User: The target is a coenzyme Q-binding protein COQ10 START domain-containing protein from the Terrabacteria group: MAVGTGGGASGGRPDGLDSADPGAVERRVFVHATPRIVWATLHDPAATGLLFPELKLGPAAPAWPAAATTRSARARLGLLRDTARVESLEARPEARFRVRVTASGFDSEWSWRLEPVAGGTRVIHAATFEPFDRWTGILVRLGRATLASRVEAHLRELKDRAEAAQRASNPVT

The starting design is an 80-residue minibinder: SAEEEVRALLEEIQEILSKMGPEYREFREALALAQFLFEENVKKAEESDSGEVKREVEEFNRALAEVLKPFLEEVKRAAQ

Backbone model:
């Protein structure tokens, strides 16, 4: 059984594989909820801030999150205000979700993998950043720990919300 | 402080870029990423009572300032 760390109380992090790609961050957490509930929580409109706290996502198209569907968004990075676009790259219910986020500040890919395990779900969450130029490459490398903290925060919030939803629906048996 | 220095650098870069054309998208994207990283670290320091966390954020801000200085010079050259 995989055990993730949802908080930093002990100083330990979720086990993660830092890939050879310098712009990639991956973390994992154990969630006491079924993959169905985790999937529903990930796509709950109330959870949109989990993915992109600097984005306000527009309405989902009826087919969202089917692959190739998109959502508009508004990005606020400091004083910059810009339009952003979120494209679903892959959506396999209860198993995998990948999106591309395109904004004037950077281009990135975010992914979630849901693996059923005893007592719940192991969630693997990753982000990659595609630098457009030398400066964004330098900044991604400098800010790797900051970006990893965002990935960990996404997992903590997903875990908290999914476990609450599981409790409200019924304990996992 | 390193935080005040980063804030000043970011503001100066943004002021220069606000007067430049759309062909400088790459500069605007780098500025946006730098602003995001800065704001996340400032928030982390504000929310923590840990001296170690505050020191780590100060070190990050010093490193960010050292990246932003040559970035500013490149933006100035492009603006001429």

Where do they meet?

Advisor: The binder's second helix lies against target Leu77, the Ser104 loop and a helical face running from Thr136 to Arg150. Its third helix covers target Arg134, Trp135, Ile138 and Leu142. The site is largely hydrophobic, with charged edges. All structures and outcomes here are computed, not measured.

User: What happens in the first round, with binder Gln14 to Tyr and Ala32 to Lys?

Advisor: The pair is predicted to be neutral, so the starting design remains the current lead. Tyr14 rests on target Leu79 and Leu80, while Lys32 trades target Leu77 for Leu80 and a salt bridge to Asp82. The added contacts bring no evident advantage.

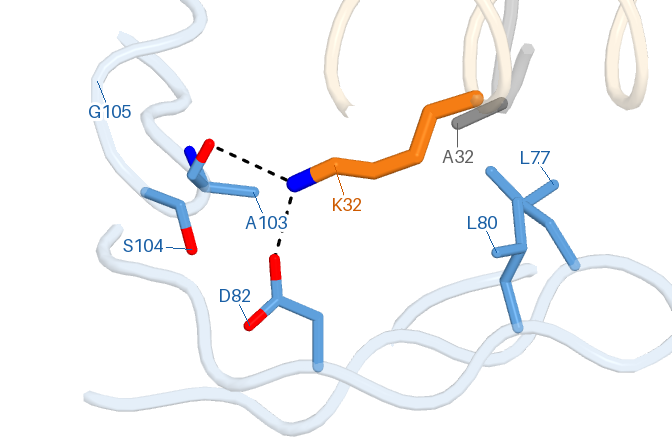
Ala32 to Lys near target Leu77, Leu80 and Asp82, with the old side chain gray, the new one orange and target residues blue. The close-ups each come from a single predicted structure, whose polar contacts are dashed; a bond that most other predictions lack is treated as absent in the text.

User: And Phe60 to His with Phe71 to Tyr?

Advisor: Predicted affinity falls. Tyr71 stays against target Trp135, and His60 keeps target Leu142, adding a hydrogen bond to its backbone. However, binder Asn41 loses its hydrogen bond to target Thr146. That loss, or greater polarity against hydrophobic surface, may be responsible.

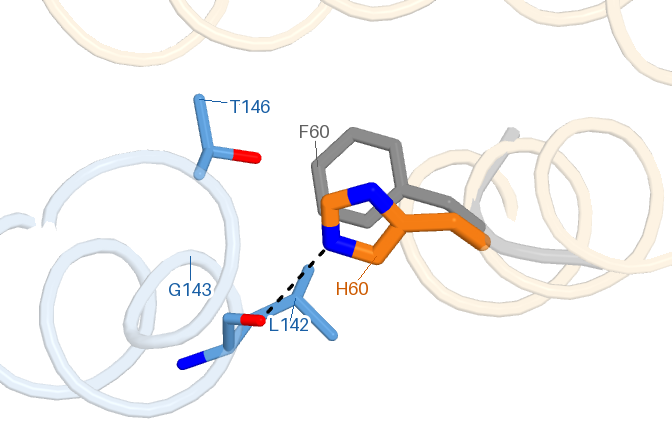
Phe60 to His beside target Leu142, Gly143 and Thr146.

User: What about Glu39 to Asp and Glu74 to Leu?

Advisor: This scores far below the current lead, and the binder cannot be placed reliably. Glu39 only grazes target Gly78, whereas Glu74 makes a salt bridge to target Arg134 and a hydrogen bond to Trp135. Leucine can form neither, which probably contributes.

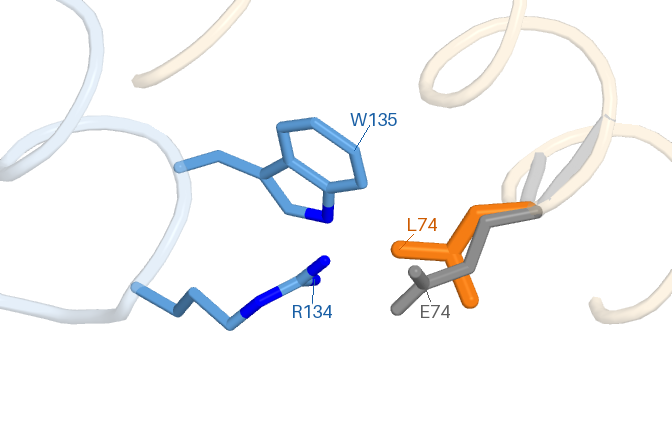
Glu74 to Leu, overlaid on the earlier pose, with target Arg134 and Trp135.

User: How do Glu26 to Lys and Asn61 to Phe fare?

Advisor: Predicted affinity rises, and this becomes the current lead. Lys26 touches target Asp133 as the glutamate does, but without pairing two negative charges. Binder Gln35 also gains a hydrogen bond to the backbone of target Leu79. Neither residue at position 61 contacts the target steadily. Relieved repulsion is a plausible cause, though neither mutation is tested alone.

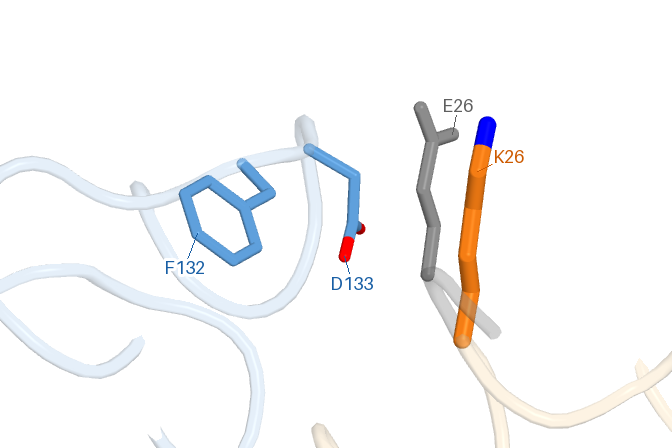
Glu26 to Lys beside target Phe132 and Asp133.

User: What comes of Asn41 to Ile with Phe60 to Leu?

Advisor: They are predicted to be deleterious. The hydrogen bond to target Thr146 and the ring's contact with target Leu142 both go, and neither replacement holds a lasting contact. Hydrophobicity alone seems insufficient here.

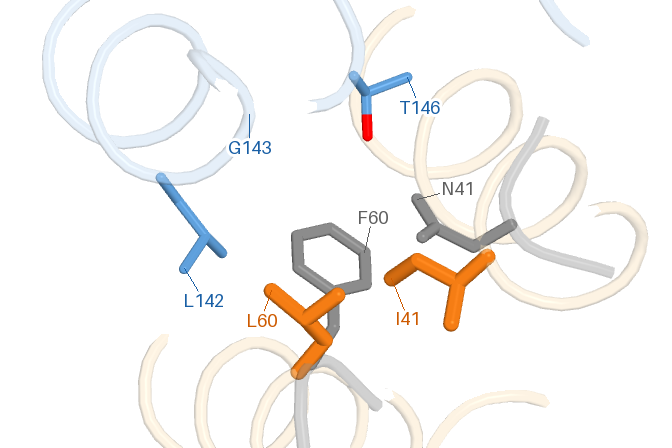
Phe60 to Leu and Asn41 to Ile near target Leu142 and Thr146.

User: And Phe60 to Gln with Ala63 to Phe?

Advisor: The variant scores below the current lead. Gln60 scarcely reaches target Leu142, while Phe63 now leans on it. Apparently a ring one helical turn away does not substitute for Phe60.

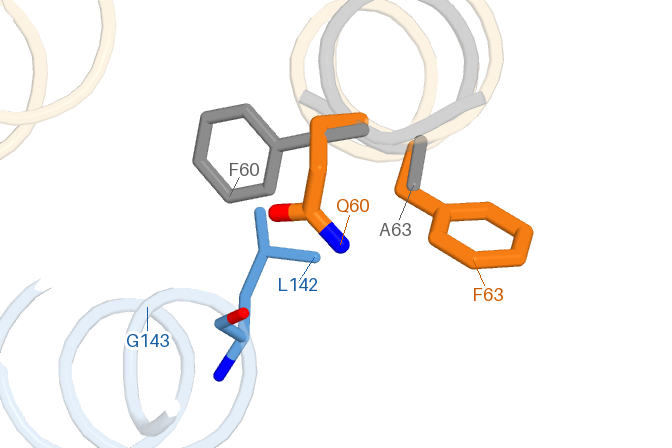
Phe60 to Gln and Ala63 to Phe beside target Leu142 and Gly143.

User: What do Phe27 to Ala and Pro70 to Gly do?

Advisor: They lower predicted affinity. Position 27 loses its faint contact with target Trp135, and Gly70 only brushes the ring that proline rests against. Binder Gln35 also loses its hydrogen bond. Both smaller residues may leave the tryptophan less covered.

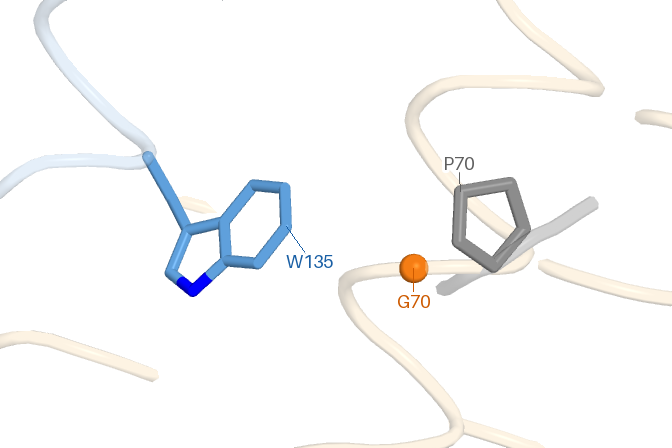
Pro70 to Gly beside target Trp135.

User: What about Glu74 to Arg alone?

Advisor: It is predicted to be deleterious. Arg74 keeps none of the glutamate's contacts with target Arg134 and Trp135, presumably because a positive charge now faces another. This single mutation directly supports keeping glutamate there.

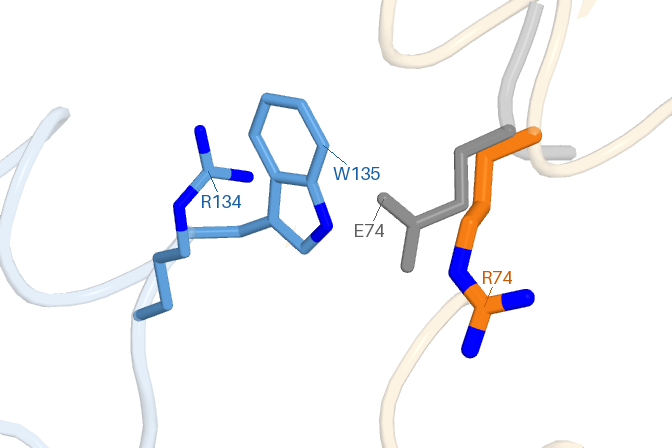
Glu74 to Arg near target Arg134 and Trp135.

User: How does the round with Ala30 to Arg and Ala32 to Met go?

Advisor: It scores level with the current lead and is not kept. Arg30 turns marginal contacts into a salt bridge with target Asp133 and packing against Trp135. Met32 touches target Leu77 and Leu80, as alanine does. The binder shifts, however, separating its Lys26 from target Asp133 and its Ala34 from target Leu139, so gains and losses may cancel.

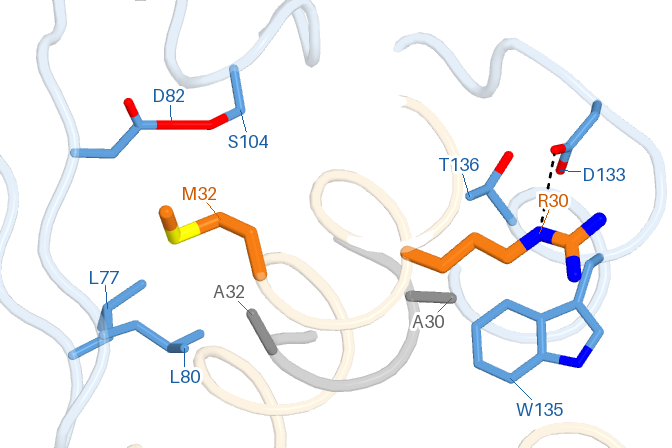
Ala32 to Met and Ala30 to Arg with target Leu77, Leu80, Asp133 and Trp135.

User: And Phe36 to Val with Glu39 to Ile?

Advisor: Predicted affinity falls. Val36 retains target Leu77 but loses the ring's contact with target Arg150. Ile39 sits closer against target Gly78, which apparently does not compensate.

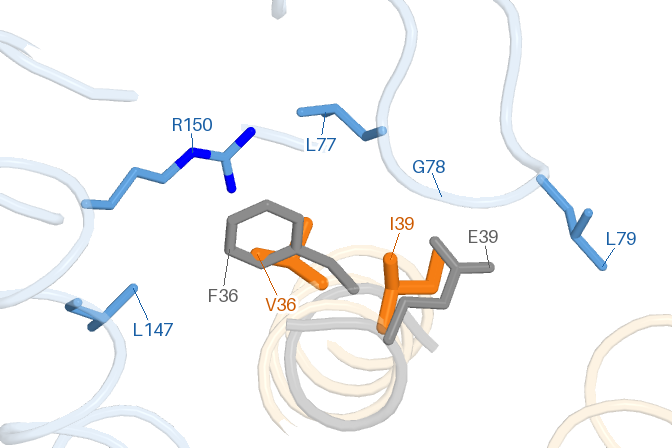
Phe36 to Val and Glu39 to Ile near target Leu77, Gly78 and Arg150.

User: What does Glu39 to Ser do by itself?

Advisor: Predicted affinity is essentially unchanged, and the current lead stands. Only a glancing contact with target Gly78 disappears, suggesting that the glutamate adds little.

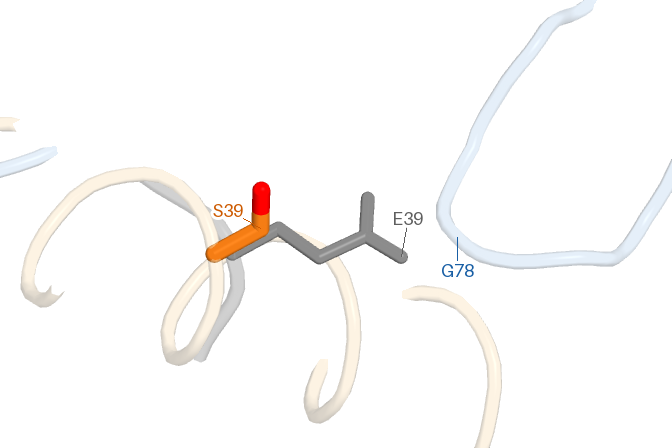
Glu39 to Ser beside target Gly78.

User: And Glu39 to Pro with Asn41 to Ile?

Advisor: Predicted affinity falls sharply, leaving no trustworthy placement from which to read contacts. Proline may disrupt the binder's second helix, and isoleucine cannot make asparagine's hydrogen bond to target Thr146.

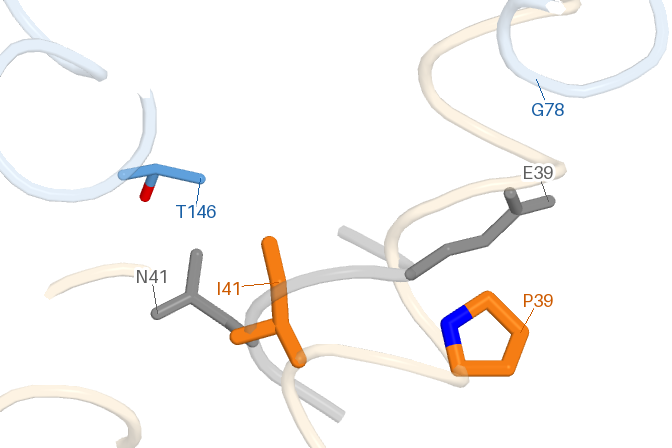
Asn41 to Ile and Glu39 to Pro, overlaid on the earlier pose, with target Gly78 and Thr146.

User: What about Ala32 to Leu and Glu39 to Lys?

Advisor: Together they score below the current lead. Leu32 keeps target Leu80 but loses Leu77, while Lys39 merely skims target Gly78 and Leu79. These small differences do not clearly explain the result.

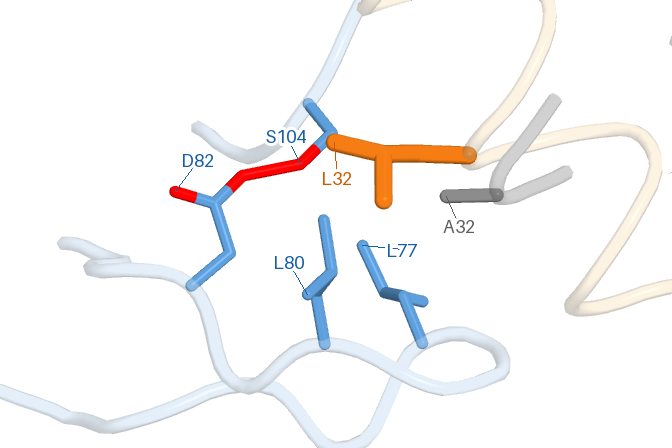
Ala32 to Leu near target Leu77, Leu80 and Asp82.

User: How does Glu29 to Phe fare?

Advisor: It is predicted to be beneficial and joins the current lead. Glu29 touches target Ser104 and hydrogen-bonds to the Gly105 backbone, but lies near the negative target Asp82. Phe29 gives up that bond and nestles among target Leu77, Asp82, Ala103 through Phe106, and Thr136. The ring probably fills a partly hydrophobic hollow while removing repulsion.

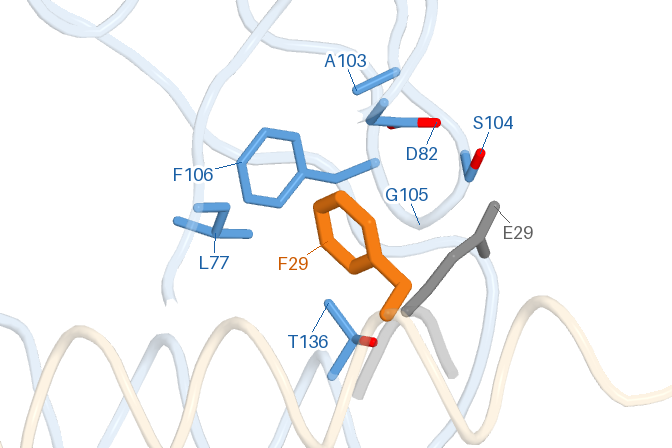
Glu29 to Phe among target Leu77, Asp82, Ala103, Phe106 and Thr136.

User: And Ala32 to Gly with Glu56 to Ala?

Advisor: This scores above the current lead and replaces it. Gly32 loosens alanine's contacts with target Leu77 and Leu80, and position 56 has no stable target contact before or after. The contacts do not explain the gain, and either mutation could contribute.

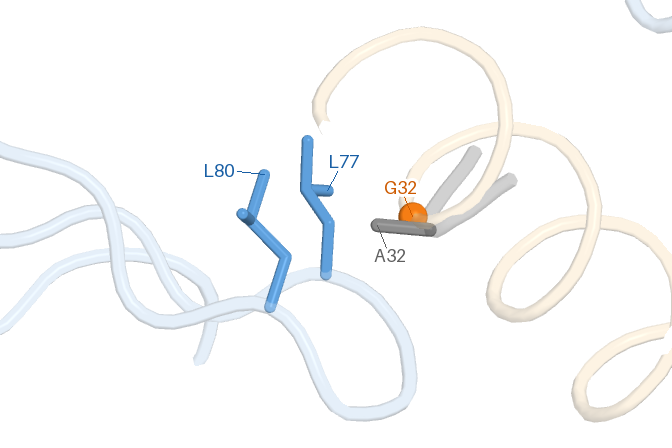
Ala32 to Gly beside target Leu77 and Leu80.

User: What happens with Gly32 to Leu and Leu37 to Val?

Advisor: The pair is predicted to be deleterious. Leu32 reaches target Leu77, Leu80 and Asp82, but binder Phe29 loses both leucines, suggesting crowding. The shorter Val37 keeps target Thr146 while losing Leu139 and Gly143, and binder Gln35 loses its hydrogen bond.

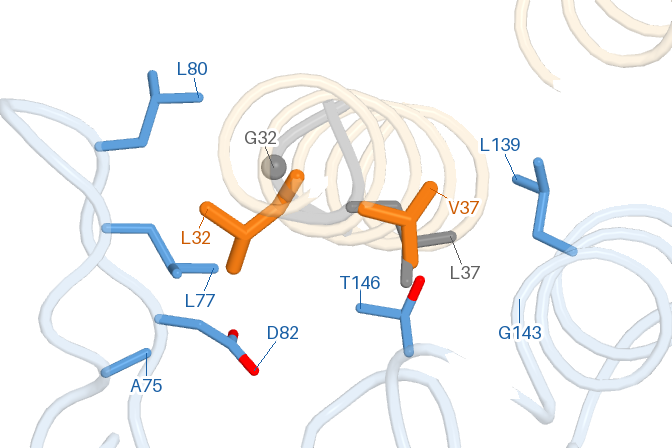
Gly32 to Leu and Leu37 to Val with target Leu77, Leu80, Leu139 and Thr146.

User: Which design is best overall?

Advisor: The one carrying Glu26 to Lys, Glu29 to Phe, Ala32 to Gly, Glu56 to Ala and Asn61 to Phe. It scores far above the start, with a confidently predicted interface.

Its sequence is: SAEEEVRALLEEIQEILSKMGPEYRKFRFALGLAQFLFEENVKKAEESDSGEVKRAVEEFFRALAEVLKPFLEEVKRAAQ

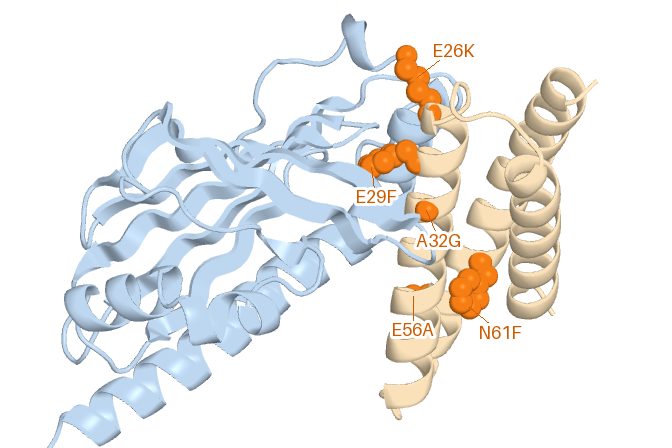
The final complex, with the target pale blue, the binder pale orange and side chains that differ from the start as orange spheres.

User: What does this target want from a binder?

Advisor: On the binder's second helix, the predictions favor an aromatic ring at 29 near target Phe106, the one gain traced to a single mutation. They also favor large hydrophobic residues at 33, 36 and 37 against target Leu77 and Leu139, with Gln35 and Asn41 supplying hydrogen bonds. Lysine at 26 and glycine at 32 appear suitable, though both arrive with partner mutations.

On the third helix, they favor Phe60 and Leu64 against target Leu142; Val67, Pro70 and Phe71 around target Trp135; and an acid at 74 facing target Arg134.

They disfavor like charges across the interface, shrinking the hydrophobic anchors, and probably proline within the second helix. Extra contacts alone are no guide, since no variant with a bulkier residue at 32 raises predicted affinity.